Designing a nanobody against a Brachybacterium nucleotidyltransferase family protein

A tyrosine, with a phenylalanine next door, stood out on a helix of our target, a nucleotidyltransferase family protein from Brachybacterium. Leucines and an isoleucine followed along the helix, and a strand and loops lay nearby.

The target sequence was: MDAEVVTHQPTVTLQDVRAAAPRIRSVVKKHRGTGRVLVFGSVARGTTSRASDVDLLVEFESAASYFDLIAAQLELSDELGVPVDVMSLGARGRAADHARAQAVALT

The starting nanobody was: QVQLQESGGGLVQPGGSLRLSCAASGSVSDIEFTGWYRQPPGKQREWVATIFSNGNIMYADSVKGRFAISRDNAKNTVYLQMNDLKPEDTAVYYCNAVSDWKLSWGQGTQVTVSS

Predicted starting complex, target first:
Amino acid sequence: MDAEVVTHQPTVTLQDVRAAAPRIRSVVKKHRGTGRVLVFGSVARGTTSRASDVDLLVEFESAASYFDLIAAQLELSDELGVPVDVMSLGARGRAADHARAQAVALT
Amino acid sequence: QVQLQESGGGLVQPGGSLRLSCAASGSVSDIEFTGWYRQPPGKQREWVATIFSNGNIMYADSVKGRFAISRDNAKNTVYLQMNDLKPEDTAVYYCNAVSDWKLSWGQGTQVTVSS
Repeated sequence: MDAEVVTHQPTVTLQDVRAAAPRIRSVVKKHRGTGRVLVFGSVARGTTSRASDVDLLVEFESAASYFDLIAAQLELSDELGVPVDVMSLGARGRAADHARAQAVALT
Repeated sequence: QVQLQESGGGLVQPGGSLRLSCAASGSVSDIEFTGWYRQPPGKQREWVATIFSNGNIMYADSVKGRFAISRDNAKNTVYLQMNDLKPEDTAVYYCNAVSDWKLSWGQGTQVTVSS
């Protein structure tokens, strides 16, 4: 008799993300981030107790490339156990403007 | 927003070949590059190959000489031709694209290399 497979979607809160701030900054700096990180999206608004993903604005050094963004996103997802979406703090466009307007500091 | 759909995965014997496709739709005109990543069982997703909008191509050392990435602009599709496949190439293969400073991923296609 096979064991029943239970699908579970892990969730996190802003408090969880902030508790992981040292790990988050370490990963970001490894991938040419400056260490400045903001949180946006549903986890940042405080209107839900739990979120199934984490949206981060990350400041990257001028020499960084999109490969650094991809690597940071993948490693942060692994570290936090939920999908992480990384956007450059210096990105242009409406989506970036809206993200910056709603973002809160990581710490 | 860009949507990506992978196809072409399957079961193949060592030494065999497969061609993966990554079809892009939505806001495709501003894609700066498209790439392939793979996630072997129990491991982190790792980079495989990238094709840039200007045509430049990069490969991971582990696949150089065996894999070839290409693009059909008329179909908004990027291909990964995988030759001389090895059991170590077994993974879920994901394509991604960067547009407007946002990374998009497909759902993945399974490649299994087993005798």

Residues were numbered sequentially along each chain, without an antibody scheme, which made that tyrosine the target's Y66. Every structure and outcome here came from a computer's prediction of the interface, and none from an experiment. Each variant was compared with the reference, the best design up to that point, and its substitutions were kept only if it became the new reference.

1. We began with F52I in the nanobody's CDR2 and L103Q in CDR3. Neither original residue had definable contacts, since the starting design could not be placed reliably on the target. The variant scored below the reference. Its placement was uncertain too, and the effects of the two substitutions could not be separated.

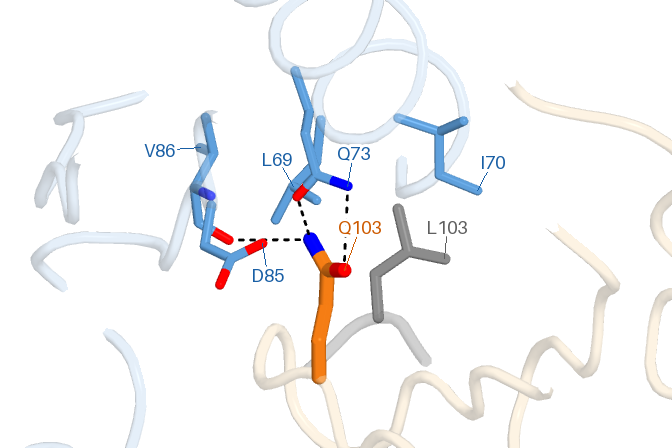
L103Q is shown near target L69, I70, Q73, D85 and V86, with the old side chain gray, the new one orange and target residues blue. Each close-up shows one of several predicted models, with close polar atoms joined by dashes; the discussion ignores those that don't recur across predictions.

2. Next came W101F, which shrank an aromatic side chain in CDR3 that had no assignable partner. The modelled interaction got weaker. No dependable binding arrangement emerged, so contacts could not explain the loss.

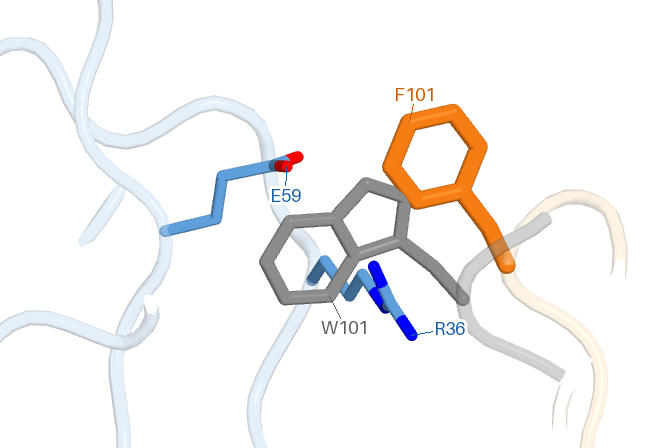
W101F is shown with target R36 and E59, the old binder laid onto the new pose.

3. N54D put a negative charge in CDR2, replacing an amide whose contacts were unknown. This was computed to be unfavorable. The nanobody's position stayed unresolved, and so did the cause.

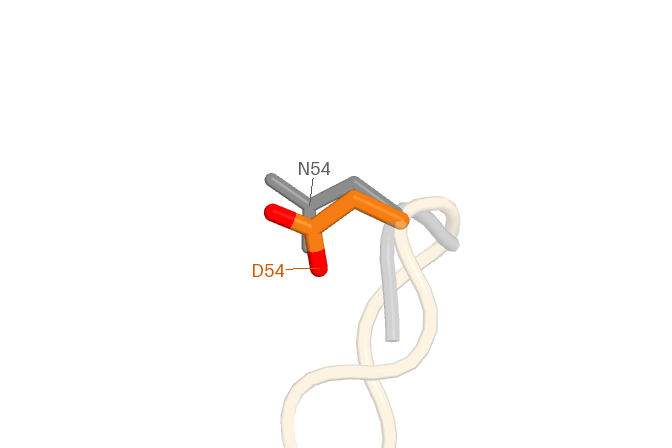
N54D is shown with no target residue close enough to draw.

4. M58F exchanged a flexible CDR2 methionine, also without an established partner, for a rigid ring. Predicted affinity was lower. With no trustworthy complex to interpret, we were left with the starting design as the reference.

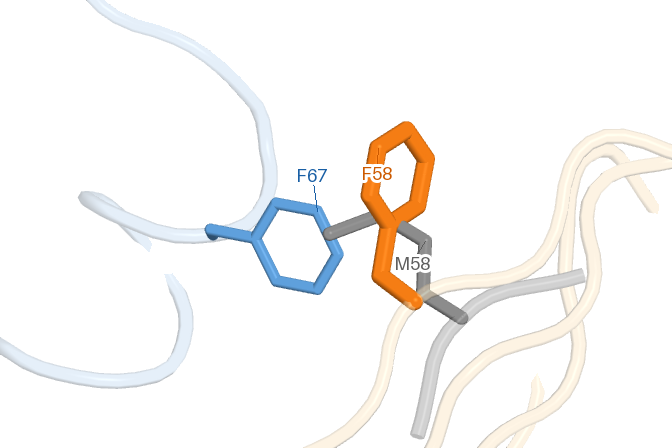
M58F is shown beside target F67.

5. K102R replaced a CDR3 lysine of undetermined contacts with arginine, keeping the positive charge. The modelled interface improved, and this variant became the reference. The nanobody now had a credible placement, with R102 lying against M87 on a target strand. Arginine's broad, flat guanidinium group may have covered the methionine better than lysine's small amino tip could.

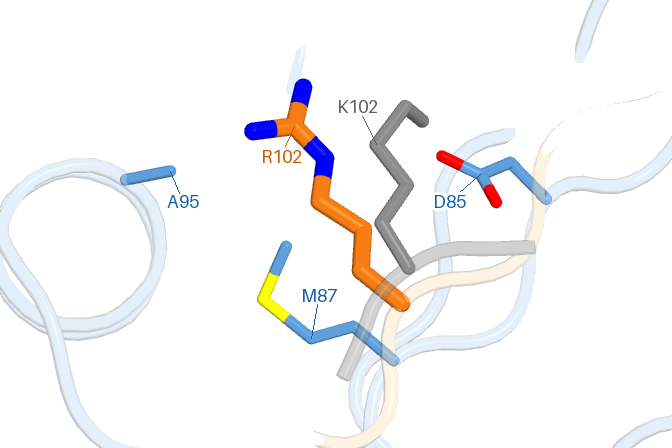
K102R is shown with target D85, M87 and A95.

6. R102G and L103I arrived together in CDR3. The arginine had rested on target M87, and the leucine against L69, I70 and Q73 of the target helix. The pair scored far below the reference, and the placement became unreliable again. Glycine removes a side chain and loosens the backbone, which made it a plausible culprit, although this variant alone could not show that.

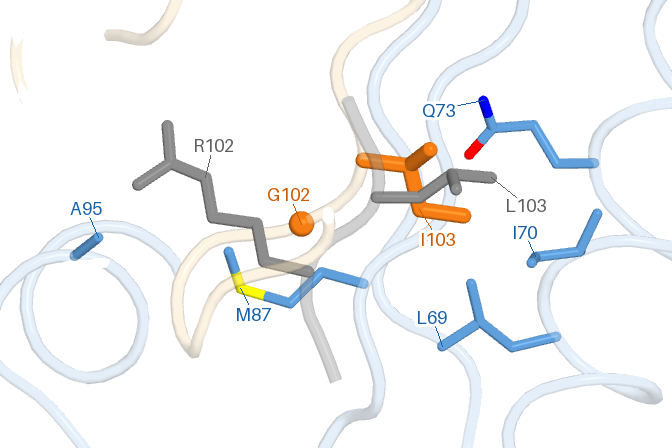
R102G and L103I are shown with target L69, I70, Q73, M87 and A95.

7. Another CDR3 pair followed, V98T and D100Y. The valine had leaned on target Y66, while the aspartate only grazed target A91, R92 and G93. The modelled interaction weakened, and no clear pose survived. A polar hydroxyl beside the tyrosine ring, or a bulky ring in the aspartate's place, could have been responsible.

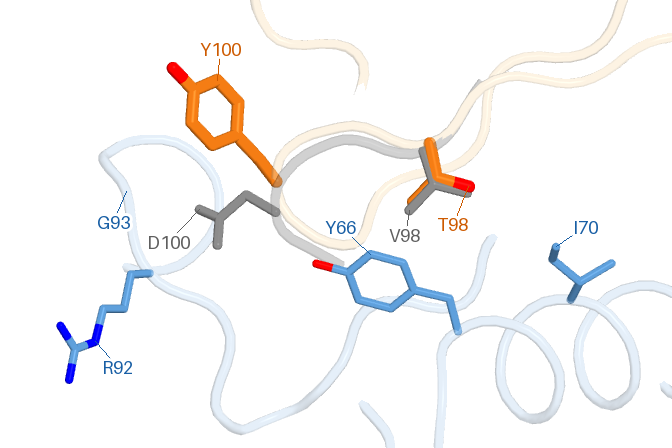
V98T and D100Y are shown with target Y66, I70, R92 and G93.

8. L103I then came alone, changing the leucine that met target L69, I70 and Q73. Predicted affinity was higher, and the substitution joined K102R in the reference. Isoleucine kept the same partners, but elsewhere the nanobody's F33 reached target F67, its V98 reached I70, and its D100 gained a backbone hydrogen bond to Y66. Branching closer to the backbone may have seated the loop better along the helix. This also pointed to R102G as the damaging half of variant 6.

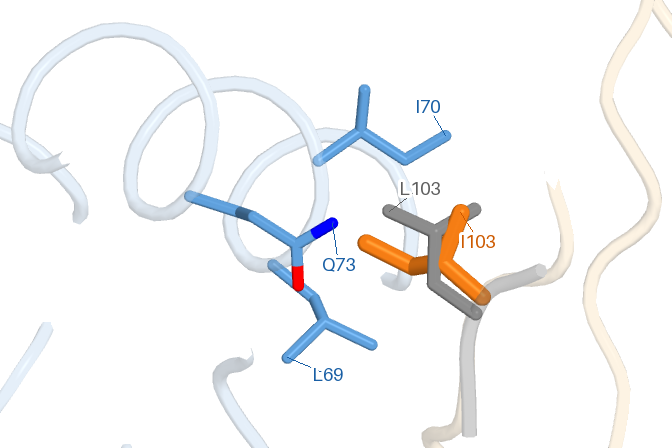
L103I is shown with target L69, I70 and Q73.

9. F52Y added a hydroxyl to the CDR2 ring that lay against target F67. The variant scored about level with the reference and was not kept. Tyrosine met F67 as well, suggesting that the ring made the contact and the hydroxyl mattered little.

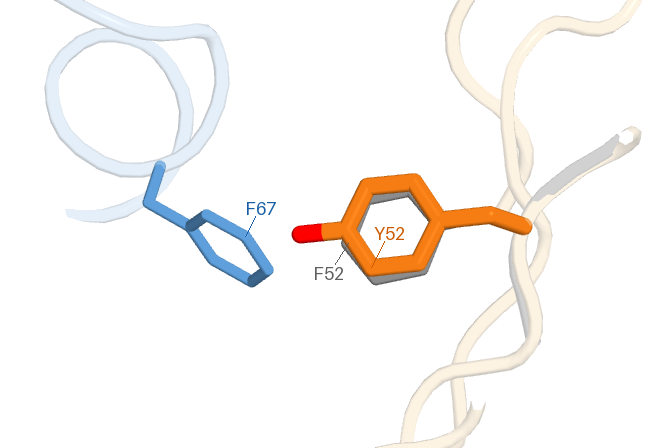
F52Y is shown beside target F67.

10. N96R lengthened and charged a residue at the base of CDR3 that had just brushed target I70. The modelled interface deteriorated sharply. The nanobody could no longer be placed with confidence, perhaps because a long, charged side chain found neither room nor a compensating partner by this hydrophobic stretch of helix.

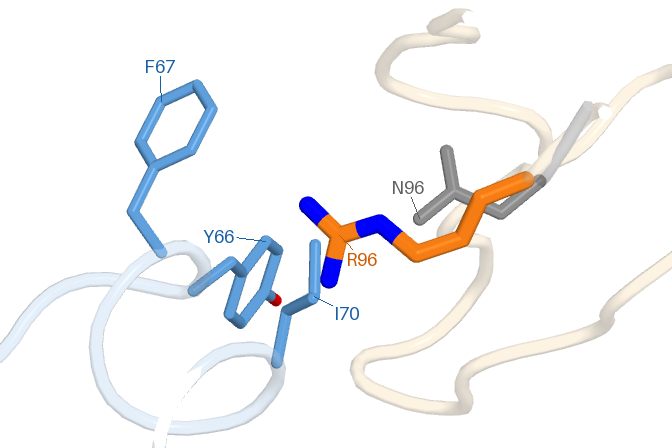
N96R is shown with target Y66, F67 and I70, the variant laid onto the earlier design's pose.

11. In CDR1, E32A and F33L made two neighbors smaller. The glutamate had contacted target Y66, and the phenylalanine had spanned Y66, F67 and I70. This variant scored far above the reference and replaced it. A32 and L33 both sat against Y66, and the nanobody's M58 now met target F67, while the backbone hydrogen bond from D100 to Y66 disappeared. Shedding charge or bulk may have allowed a better fit around the two target rings, but neither substitution could be credited separately.

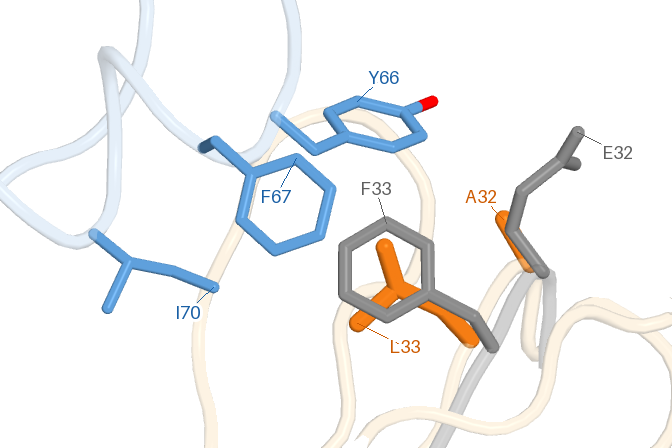
E32A and F33L are shown with target Y66, F67 and I70.

12. D100N neutralized the CDR3 aspartate, which lightly touched target Y66, A91 and R92. Predicted affinity was essentially unchanged, and the reference stood. Asparagine skimmed only A91, the nanobody's R102 formed a salt bridge with target D85, and its W101 lost contact with target A64. The negative charge seemed dispensable when a polar side chain of similar shape took its place.

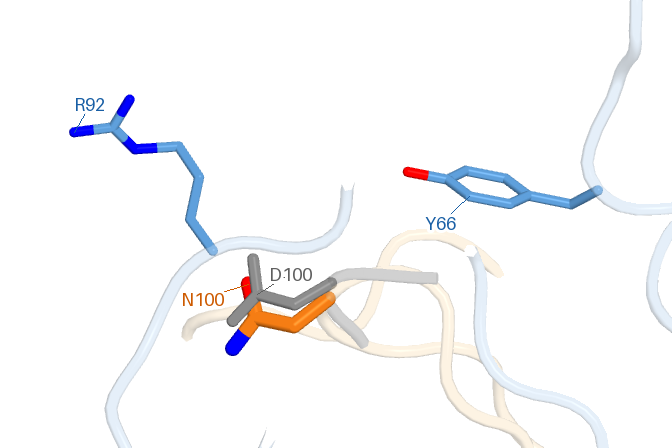
D100N is shown with target Y66 and R92.

13. L33V in CDR1 and M58F in CDR2 altered residues resting on target Y66 and F67, respectively. The combination was computed to be strongly unfavorable. Valine still reached Y66, but F58 found no lasting partner. The nanobody's Q44 lost its hydrogen bond to target D78 and W101 lost target A64, although the salt bridge between R102 and target D85 appeared. The rigid ring may have failed to follow methionine's path to F67, consistent with variant 4, but the shorter valine could have contributed.

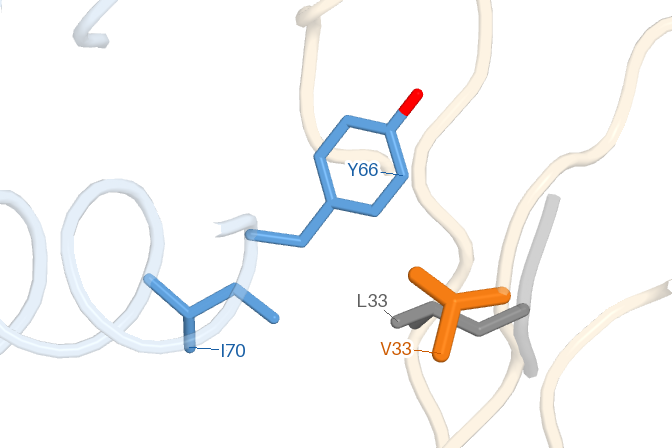
L33V is shown with target Y66 and I70.

14. D100I placed a branched hydrocarbon where the aspartate made glancing contact with target Y66, A91 and R92. The modelled interaction got much weaker. Isoleucine did settle against R92, so the contacts alone did not explain the drop. Possibly this part of CDR3 needed a small polar residue to face water or hold its shape.

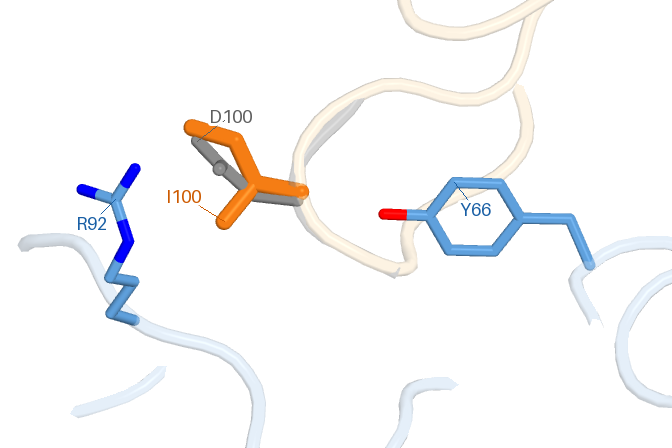
D100I is shown with target Y66 and R92.

15. D100V put a smaller branched side chain at that same position, on the fringe of target Y66, A91 and R92. It scored below the reference, though less severely than isoleucine had. Valine made only faint contact with R92. Since asparagine had been tolerated, the likely problem was lost polarity or branching near the backbone, rather than lost charge.

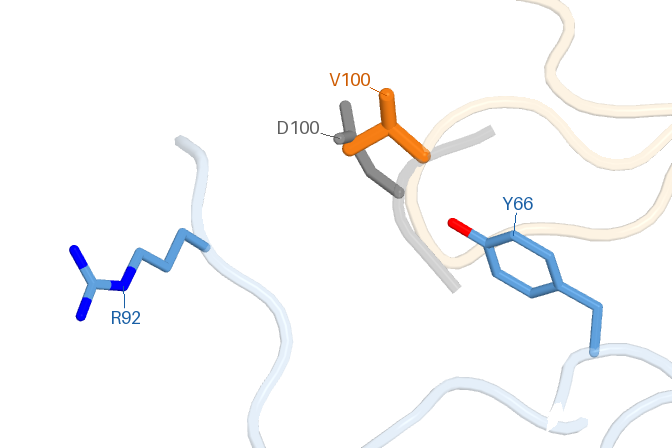
D100V is shown with target Y66 and R92.

16. R102D shortened the CDR3 side chain lying on target M87 and reversed its charge. Predicted affinity was far lower, and the complex lost its reliable pose. Aspartate was probably too short to cover the methionine and may have been repelled by target D85. Alongside the lysine and glycine results, this suggested a need for arginine's particular reach and shape.

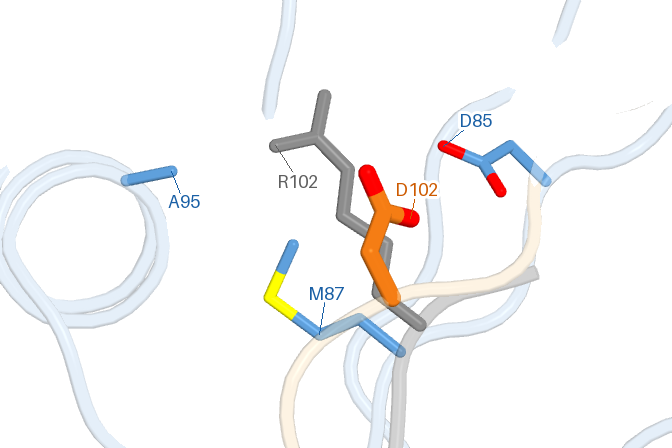
R102D is shown with target D85, M87 and A95, the variant laid onto the earlier design's pose.

17. N96V swapped the CDR3 asparagine at the edge of target I70 for a nonpolar residue of similar size. The modelled interface held about steady, and the asparagine stayed. Valine likewise only brushed I70. Given the earlier arginine result, being compact and uncharged appeared to matter more here than polarity.

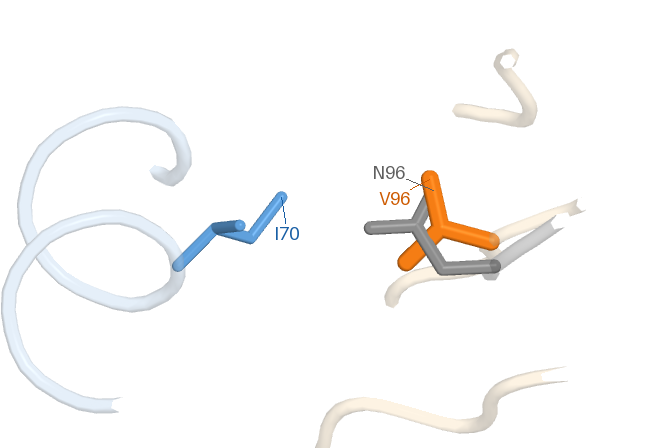
N96V is shown beside target I70.

18. W101I replaced the CDR3 tryptophan that nestled among target F60, A64, S65, Y66, L69 and S88, its backbone hydrogen-bonded to that of S88. The variant scored far below the reference. Isoleucine met target M87 and A95 instead, and the nanobody's R102 lost its hold on M87. The smaller side chain probably could not fill the tryptophan's place, letting the loop shift. That reading also fitted the loss with phenylalanine in variant 2.

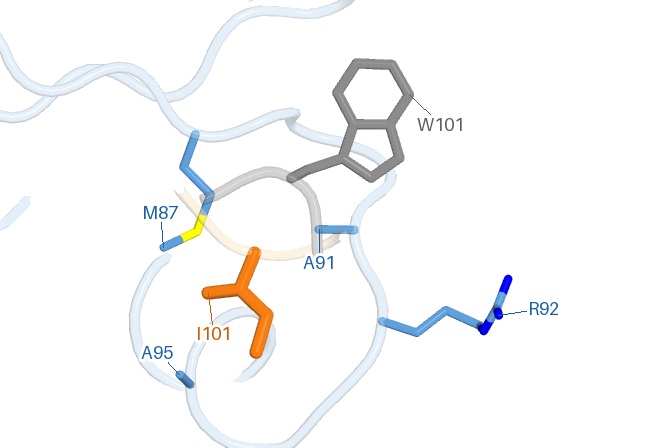
W101I is shown with target M87, A91, R92 and A95, the old binder laid onto the new pose.

The best design overall was variant 11, which carried E32A, F33L, K102R and L103I. It scored far above the starting nanobody and had a confidently predicted interface.

Its sequence was: QVQLQESGGGLVQPGGSLRLSCAASGSVSDIALTGWYRQPPGKQREWVATIFSNGNIMYADSVKGRFAISRDNAKNTVYLQMNDLKPEDTAVYYCNAVSDWRISWGQGTQVTVSS

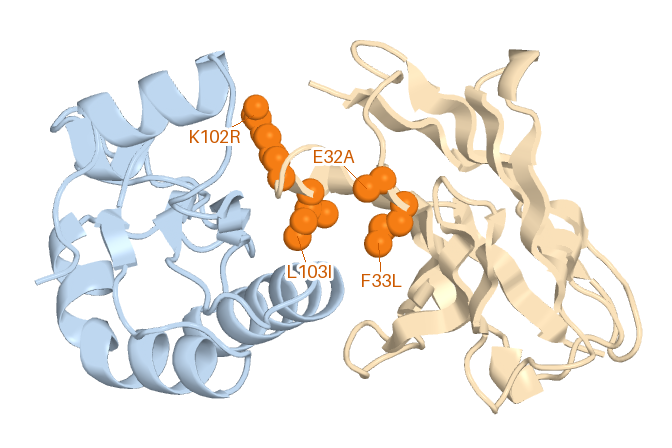
The whole final complex is shown with the target pale blue, the binder pale orange and the side chains that differ from the start as orange spheres.

So what did this target want? The predictions favored a largely hydrophobic surface fitted around its helix. The nanobody's A32, L33 and V98 gathered around target Y66, while T50, F52 and M58 met target F67. Framework residues Y37, R45 and W105 between them covered target I70 and L74, and Q44 hydrogen-bonded to target D78, although those framework positions were never varied.

In CDR3, the predictions favored tryptophan at 101 for its broad contacts, arginine at 102 against target M87, and isoleucine at 103 against target L69, I70 and Q73. They preferred alanine and leucine as a pair at 32 and 33, favored keeping methionine at 58, and accepted phenylalanine or tyrosine at 52. At the edges, they favored a compact, neutral residue at 96 and a small polar one at 100. They argued against shrinking 101 or 102, and against an acid at 102, arginine at 96, phenylalanine at 58 or a branched hydrophobic side chain at 100.